Redesigning a minibinder against a bacterial GIY-YIG domain-containing protein

The target, a bacterial GIY-YIG domain-containing protein, had this sequence: MNEAILYILYSPLHKAIKIGISDISGRRFASHRTKGWILIKYWHFFERDKARQVESIVLNTLRQRHGHFLDKADMPQNGYTETFDASKITRRALIRMVNKAIKES

The starting minibinder, 94 residues long, had this sequence: MSLDELYKEAKADADALREAYKESGASDKHVREKLRLPMNLFENIDNIYKAYKKKKKKKDDDDDDEDDELYREIFKDAAKFIKDFRKSFVKENQ

The site on the target combined hydrophobic strand residues (Ile5, Ile38, Leu39, Ile40 and Tyr42), a loop from Asp23 to Gly26, and helical segments bearing Phe29 and several arginines. From the binder's second helix, Leu37, Leu41 and Ile48 lay against the hydrophobic surface, while Asn40 and Asn44 formed hydrogen bonds to the target backbone. The third helix placed Leu70 and Ile74 against target Ile40, and Phe81 against target Tyr42.

All structures and binding outcomes described here came from computation, not from experiment. Each round made one or more changes to the best binder so far, called the baseline, and was judged against it.

In round 1, L37F was predicted to strengthen binding. Binder Leu37 had rested against target Ile5 and Phe29. Phenylalanine kept both partners, reached target Ser25 and Tyr42 as well, and formed a hydrogen bond between its own backbone and that of Ser25. The larger, flat ring probably filled this partly aromatic patch more completely. The variant became the baseline.

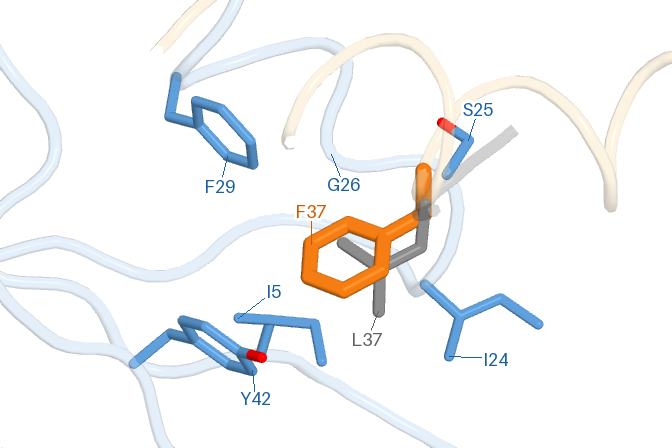
L37F beside target Ile5, Ser25, Phe29 and Tyr42, with the old side chain in gray, the new one in orange and target residues in blue. Throughout, dashed lines are the polar contacts of just the one model drawn; the text goes by what most predictions agree on, which may be fewer bonds.

Round 2 introduced N44F, and the modelled interface deteriorated sharply. Binder Asn44 had touched target Leu39 and formed a hydrogen bond to its backbone, whereas the variant could not be placed reliably on the target. An amide can pair with exposed backbone groups on a strand, but a phenyl ring cannot, so the lost bond and the added bulk were both plausible causes. Asn44 was retained.

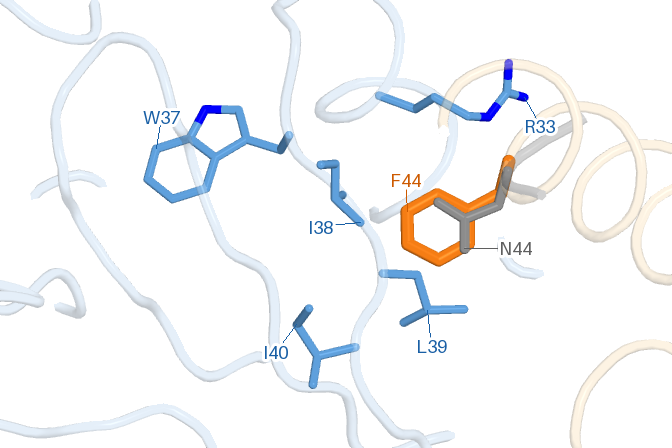
N44F, overlaid on the earlier design's pose, near target Arg33, Ile38 and Leu39.

With E66K/E69K, round 3 ranked about level with the baseline. In the binder's third helix, Glu66 had no consistent partner and Glu69 only grazed target Arg92. Neither lysine made a lasting contact. Reversing two charges near an arginine might seem costly, but these side chains were apparently too loosely engaged to matter much. The pair was not adopted.

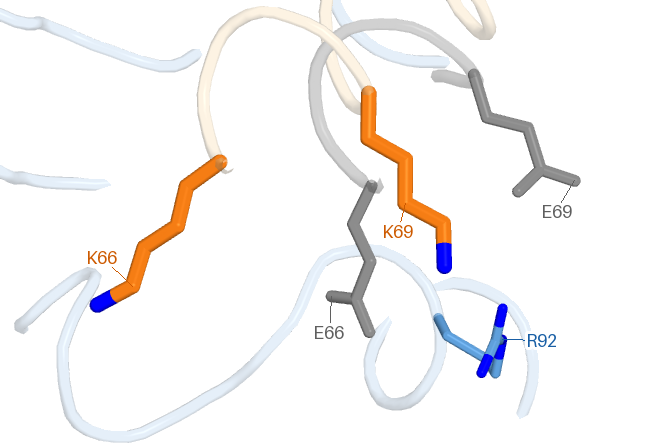
E66K/E69K shown with target Arg92.

The changes in round 4, E33Y/N40Q/N44W, were predicted to destabilize the complex severely. In the baseline, binder Glu33 formed a salt bridge with target Arg27, and binder Asn40 formed hydrogen bonds to target Arg33 and the Ser25 backbone. The variant had no dependable binding geometry from which to read new contacts. Another bulky ring in place of Asn44 may have been enough, although the three effects could not be separated. All were discarded.

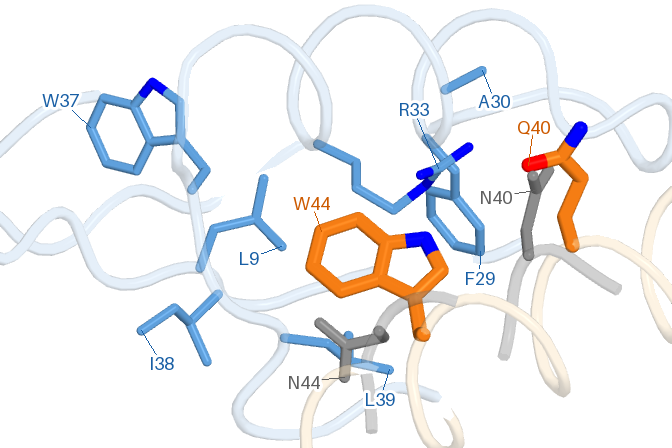
N40Q/N44W near target Phe29, Ala30, Arg33 and Leu39.

Round 5 combined N40H/N47D/I48A and ranked worse. Binder His40 lay against target Gly26, Phe29 and Ala30 but lacked the hydrogen bonds of the asparagine. Binder Asp47 turned a glancing contact with target Arg33 into a salt bridge, and Ala48 still touched target Ile38, though with a much smaller side chain. The added charge pairing may have been outweighed by lost hydrogen bonds or thinner hydrophobic cover. The baseline stood.

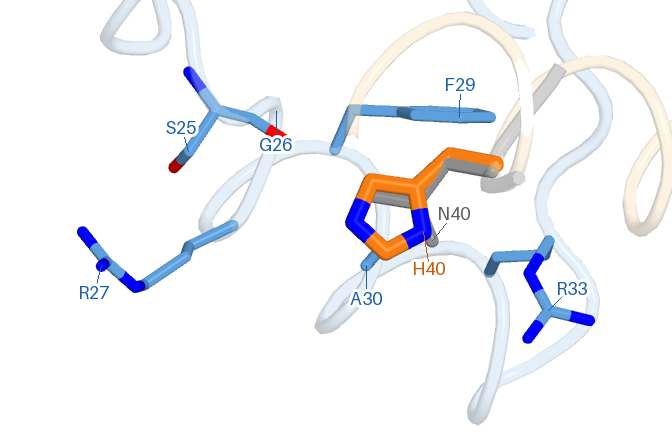
N40H among target Ser25, Gly26, Phe29, Ala30 and Arg33.

In round 6, E23K/N44V/D60E was predicted to weaken binding greatly. Binder Glu23, in the first helix, and Asp60, in a loop, had made no regular contact with the target, and the variant settled into no trustworthy position. Suspicion therefore fell on Val44, whose side chain could not form a hydrogen bond to target Leu39, though the other changes were not ruled out. None was kept.

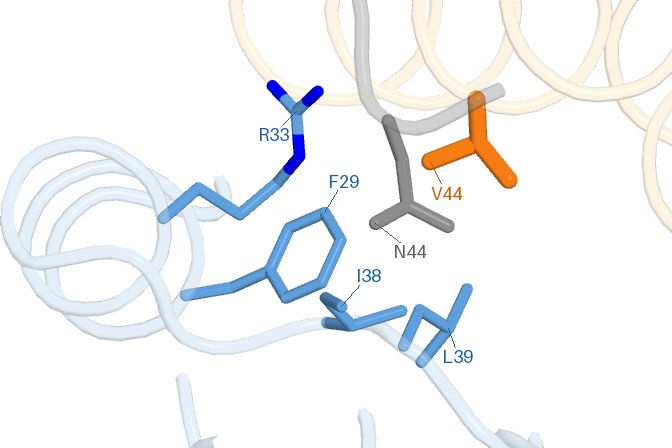
N44V with target Phe29, Arg33, Ile38 and Leu39.

Round 7 tried E69L/F81V, and the modelled interface deteriorated. Binder Leu69 gave up the glutamate's faint contact with target Arg92, and binder Glu73 lost its salt bridge to the same arginine. Val81 sat against target Tyr42, which Phe81 had only brushed in this baseline, so contacts alone showed no penalty there. Poorer charge pairing or a cost of the smaller side chain within the binder could have contributed. Both changes were dropped.

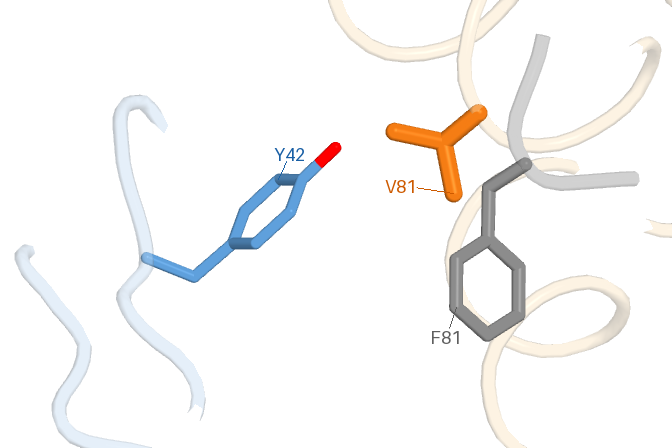
F81V next to target Tyr42.

The round 8 variant, F37V/F81Y, ranked far worse. Binder Phe37 had spanned target Ile5, Ser25, Phe29 and Tyr42, while Phe81 had only skimmed Tyr42. No reliable arrangement of the complex emerged after the changes. Valine was probably too short to fill the patch, consistent with the advantage of phenylalanine over leucine, but a contribution from Tyr81 remained possible. The baseline kept both phenylalanines.

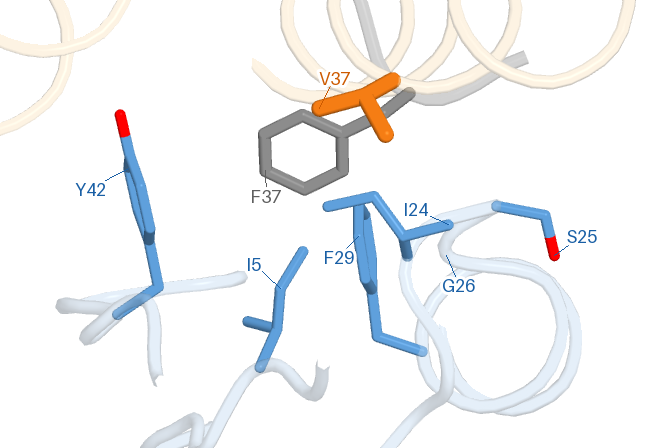
F37V facing target Ile5, Ser25, Phe29 and Tyr42.

Round 9 paired N44V/K57A, which was predicted to destabilize the complex greatly. Binder Lys57, in the second helix, had no persistent target partner, and again the variant could not be positioned with confidence. Every variant lacking Asn44 had now met this fate, whether the replacement was large or small. That pattern suggested that the hydrogen bond to target Leu39 mattered more than size alone. The variant was set aside.

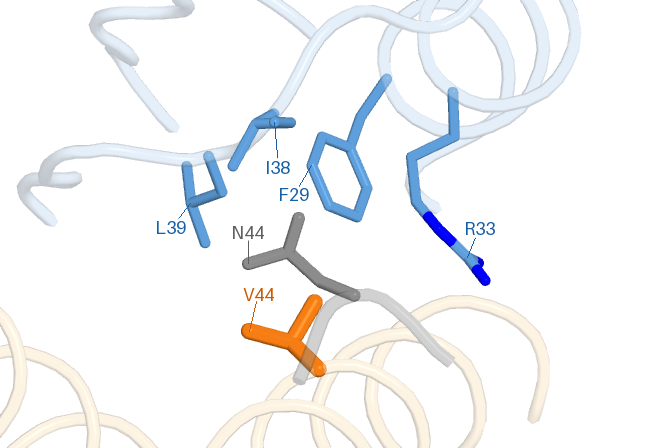
N44V beside target Ile38 and Leu39, with Phe29 and Arg33 also drawn.

In round 10, E33M/D67E/F81V left the modelled interface about as good as before. Binder Met33 exchanged the salt bridge with target Arg27 for packing against target Asp23 and Ile24. Binder Glu67 did not keep the salt bridge that Asp67 had made with target Arg91, and Val81 again touched target Tyr42. An even result could mean either neutral changes or opposing effects. The baseline was unchanged.

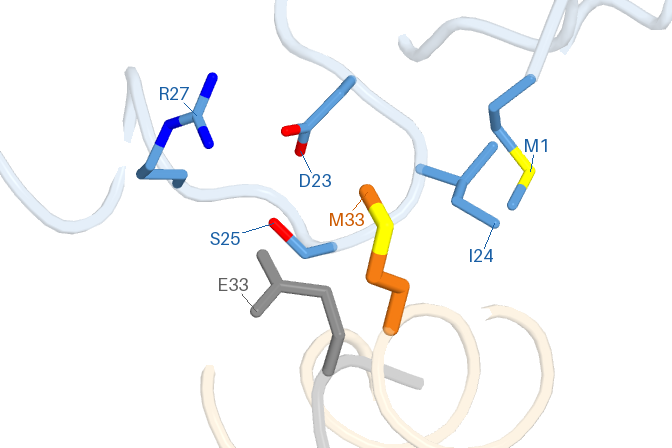
E33M near target Asp23, Ile24 and Arg27.

Round 11 applied E33M/D67E, and the modelled interface improved. Binder Met33 again lay on target Asp23 and Ile24, binder Lys34 gained a contact with Ile24, and Glu67 had no stable partner. The flexible, nonpolar methionine may have suited the target loop well enough to outweigh the lost salt bridges, although neither change was tested alone. Since this variant differed from that of round 10 only at position 81, F81V had evidently cancelled the gain there. E33M/D67E joined L37F in the baseline.

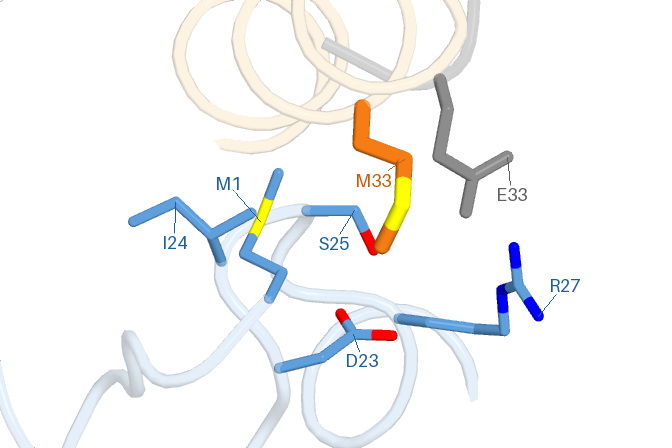
E33M alongside target Met1, Asp23, Ile24, Ser25 and Arg27.

K34E/I74F, in round 12, was predicted to weaken binding substantially. Binder Glu34 lost the lysine's contact with target Ile24, and neighboring Met33 no longer touched target Asp23. Binder Phe74 kept the isoleucine's contact with target Ile40 and added Leu39, while Glu67 gained a salt bridge with target Lys15. An acidic side chain may have been unwelcome near target Glu3 and Asp23, or the larger ring may have shifted the helices. Neither change was carried forward.

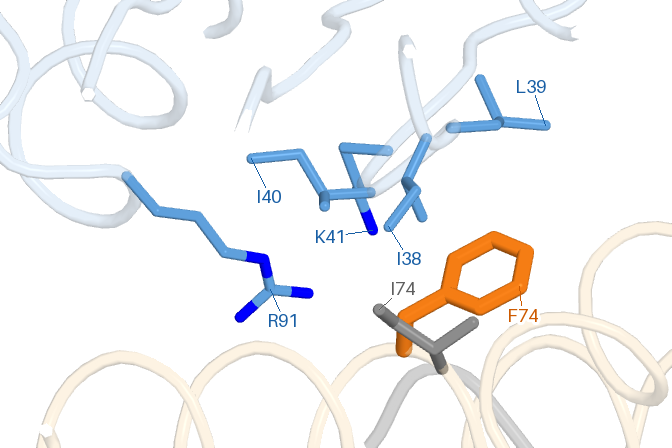
I74F near target Leu39, Ile40, Lys41 and Arg91.

Round 13 made the single change L3V and ranked worse. Neither leucine nor valine at this position in the binder's first helix engaged the target, so the contacts did not explain the result. Valine's lower tendency to form helices offered one possible reason. Leu3 stayed.

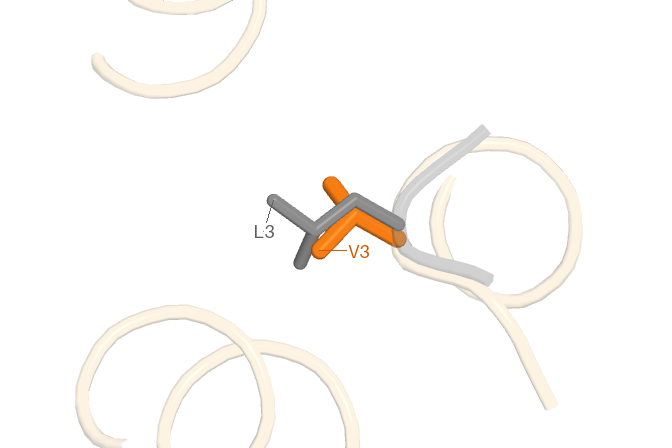
L3V, with no target residue close enough to be drawn.

In round 14, F75I was predicted to destabilize the complex. Position 75, in the binder's third helix, made no sustained target contact before or after, leaving no direct explanation at the interface. The ring may have supported the binder's own fold. Phe75 was retained.

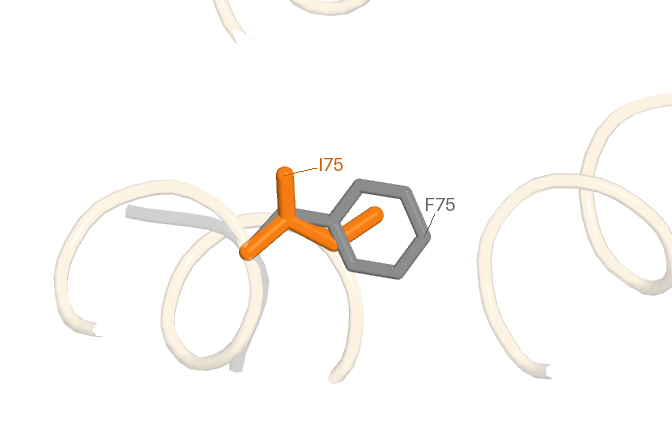
F75I, with no target residue near enough to appear.

Round 15 brought I48V/F81H, and the modelled interface deteriorated. Binder Val48 still met target Ile38, and His81 kept the packing against target Tyr42 while adding a hydrogen bond to it. Both changes reduced hydrophobic surface, which perhaps cost more than the new bond returned, though their shares were unresolved. The pair was rejected.

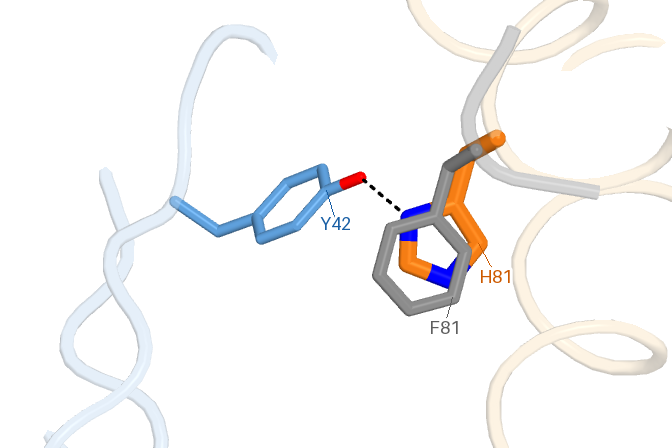
F81H beside target Tyr42.

In round 16, S2T/E19K/L35V was predicted to strengthen binding. These binder positions lay in the opening loop, the first helix and the second helix, respectively, and none held a target contact before or after. Elsewhere, binder Met33, Asn40 and Asn47 gained packing against target Ser25, Ala30 and Arg33, respectively, while Phe37 lost its backbone hydrogen bond to target Ser25. A small adjustment of the second helix could account for this, but no single change could be credited. All three entered the baseline.

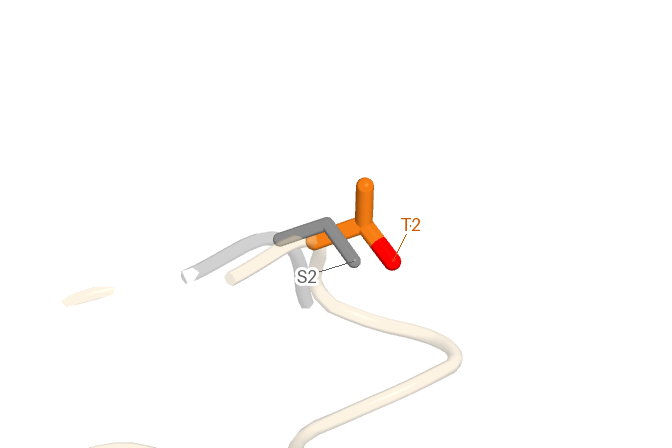
S2T, with no target residue within drawing range.

The best design overall carried S2T/E19K/E33M/L35V/L37F/D67E and ranked far better than the starting binder, with a confidently predicted interface. Its sequence was: MTLDELYKEAKADADALRKAYKESGASDKHVRMKVRFPMNLFENIDNIYKAYKKKKKKKDDDDDDEEDELYREIFKDAAKFIKDFRKSFVKENQ

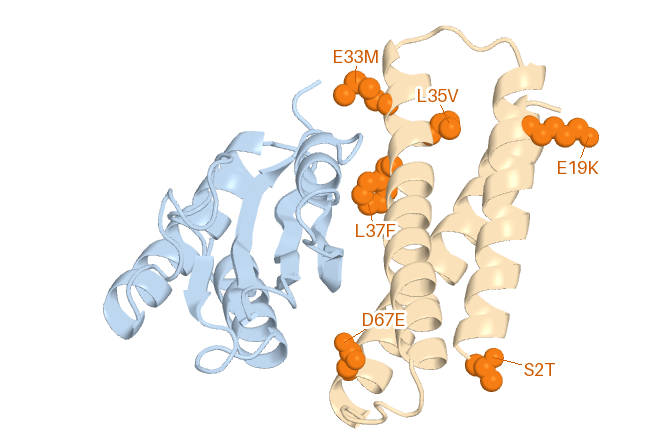
The whole final complex, with the target in pale blue, the binder in pale orange and the side chains that differ from the start as orange spheres.

Taken together, the predictions favored a binder whose second helix combined hydrophobic packing with hydrogen bonds to the target backbone. The clearest preferences were for phenylalanine at binder position 37, covering target Ile5, Phe29 and Tyr42, and asparagine at position 44, bonded to target Leu39. Binder Asn40 at target Ser25, Met33 on the same loop and Ile48 on target Ile38 were also favored, although that evidence came from combined changes. In the third helix, the preferred design kept aliphatic Leu70 and Ile74 over target Ile40, retained Phe81, and presented glutamates to target Arg91 and Arg92, though Glu66 and Glu69 had tolerated charge reversal.

The predictions disfavored hydrophobic replacements for binder Asn44, valine at position 81 and probably at 37, and the K34E/I74F pair. They also favored leaving binder Leu3 and Phe75 in place, despite their lack of target contacts. An extra salt bridge or hydrogen bond did not guarantee a gain, and the best-ranked designs kept the hydrophobic patch filled and both asparagines paired with the target backbone.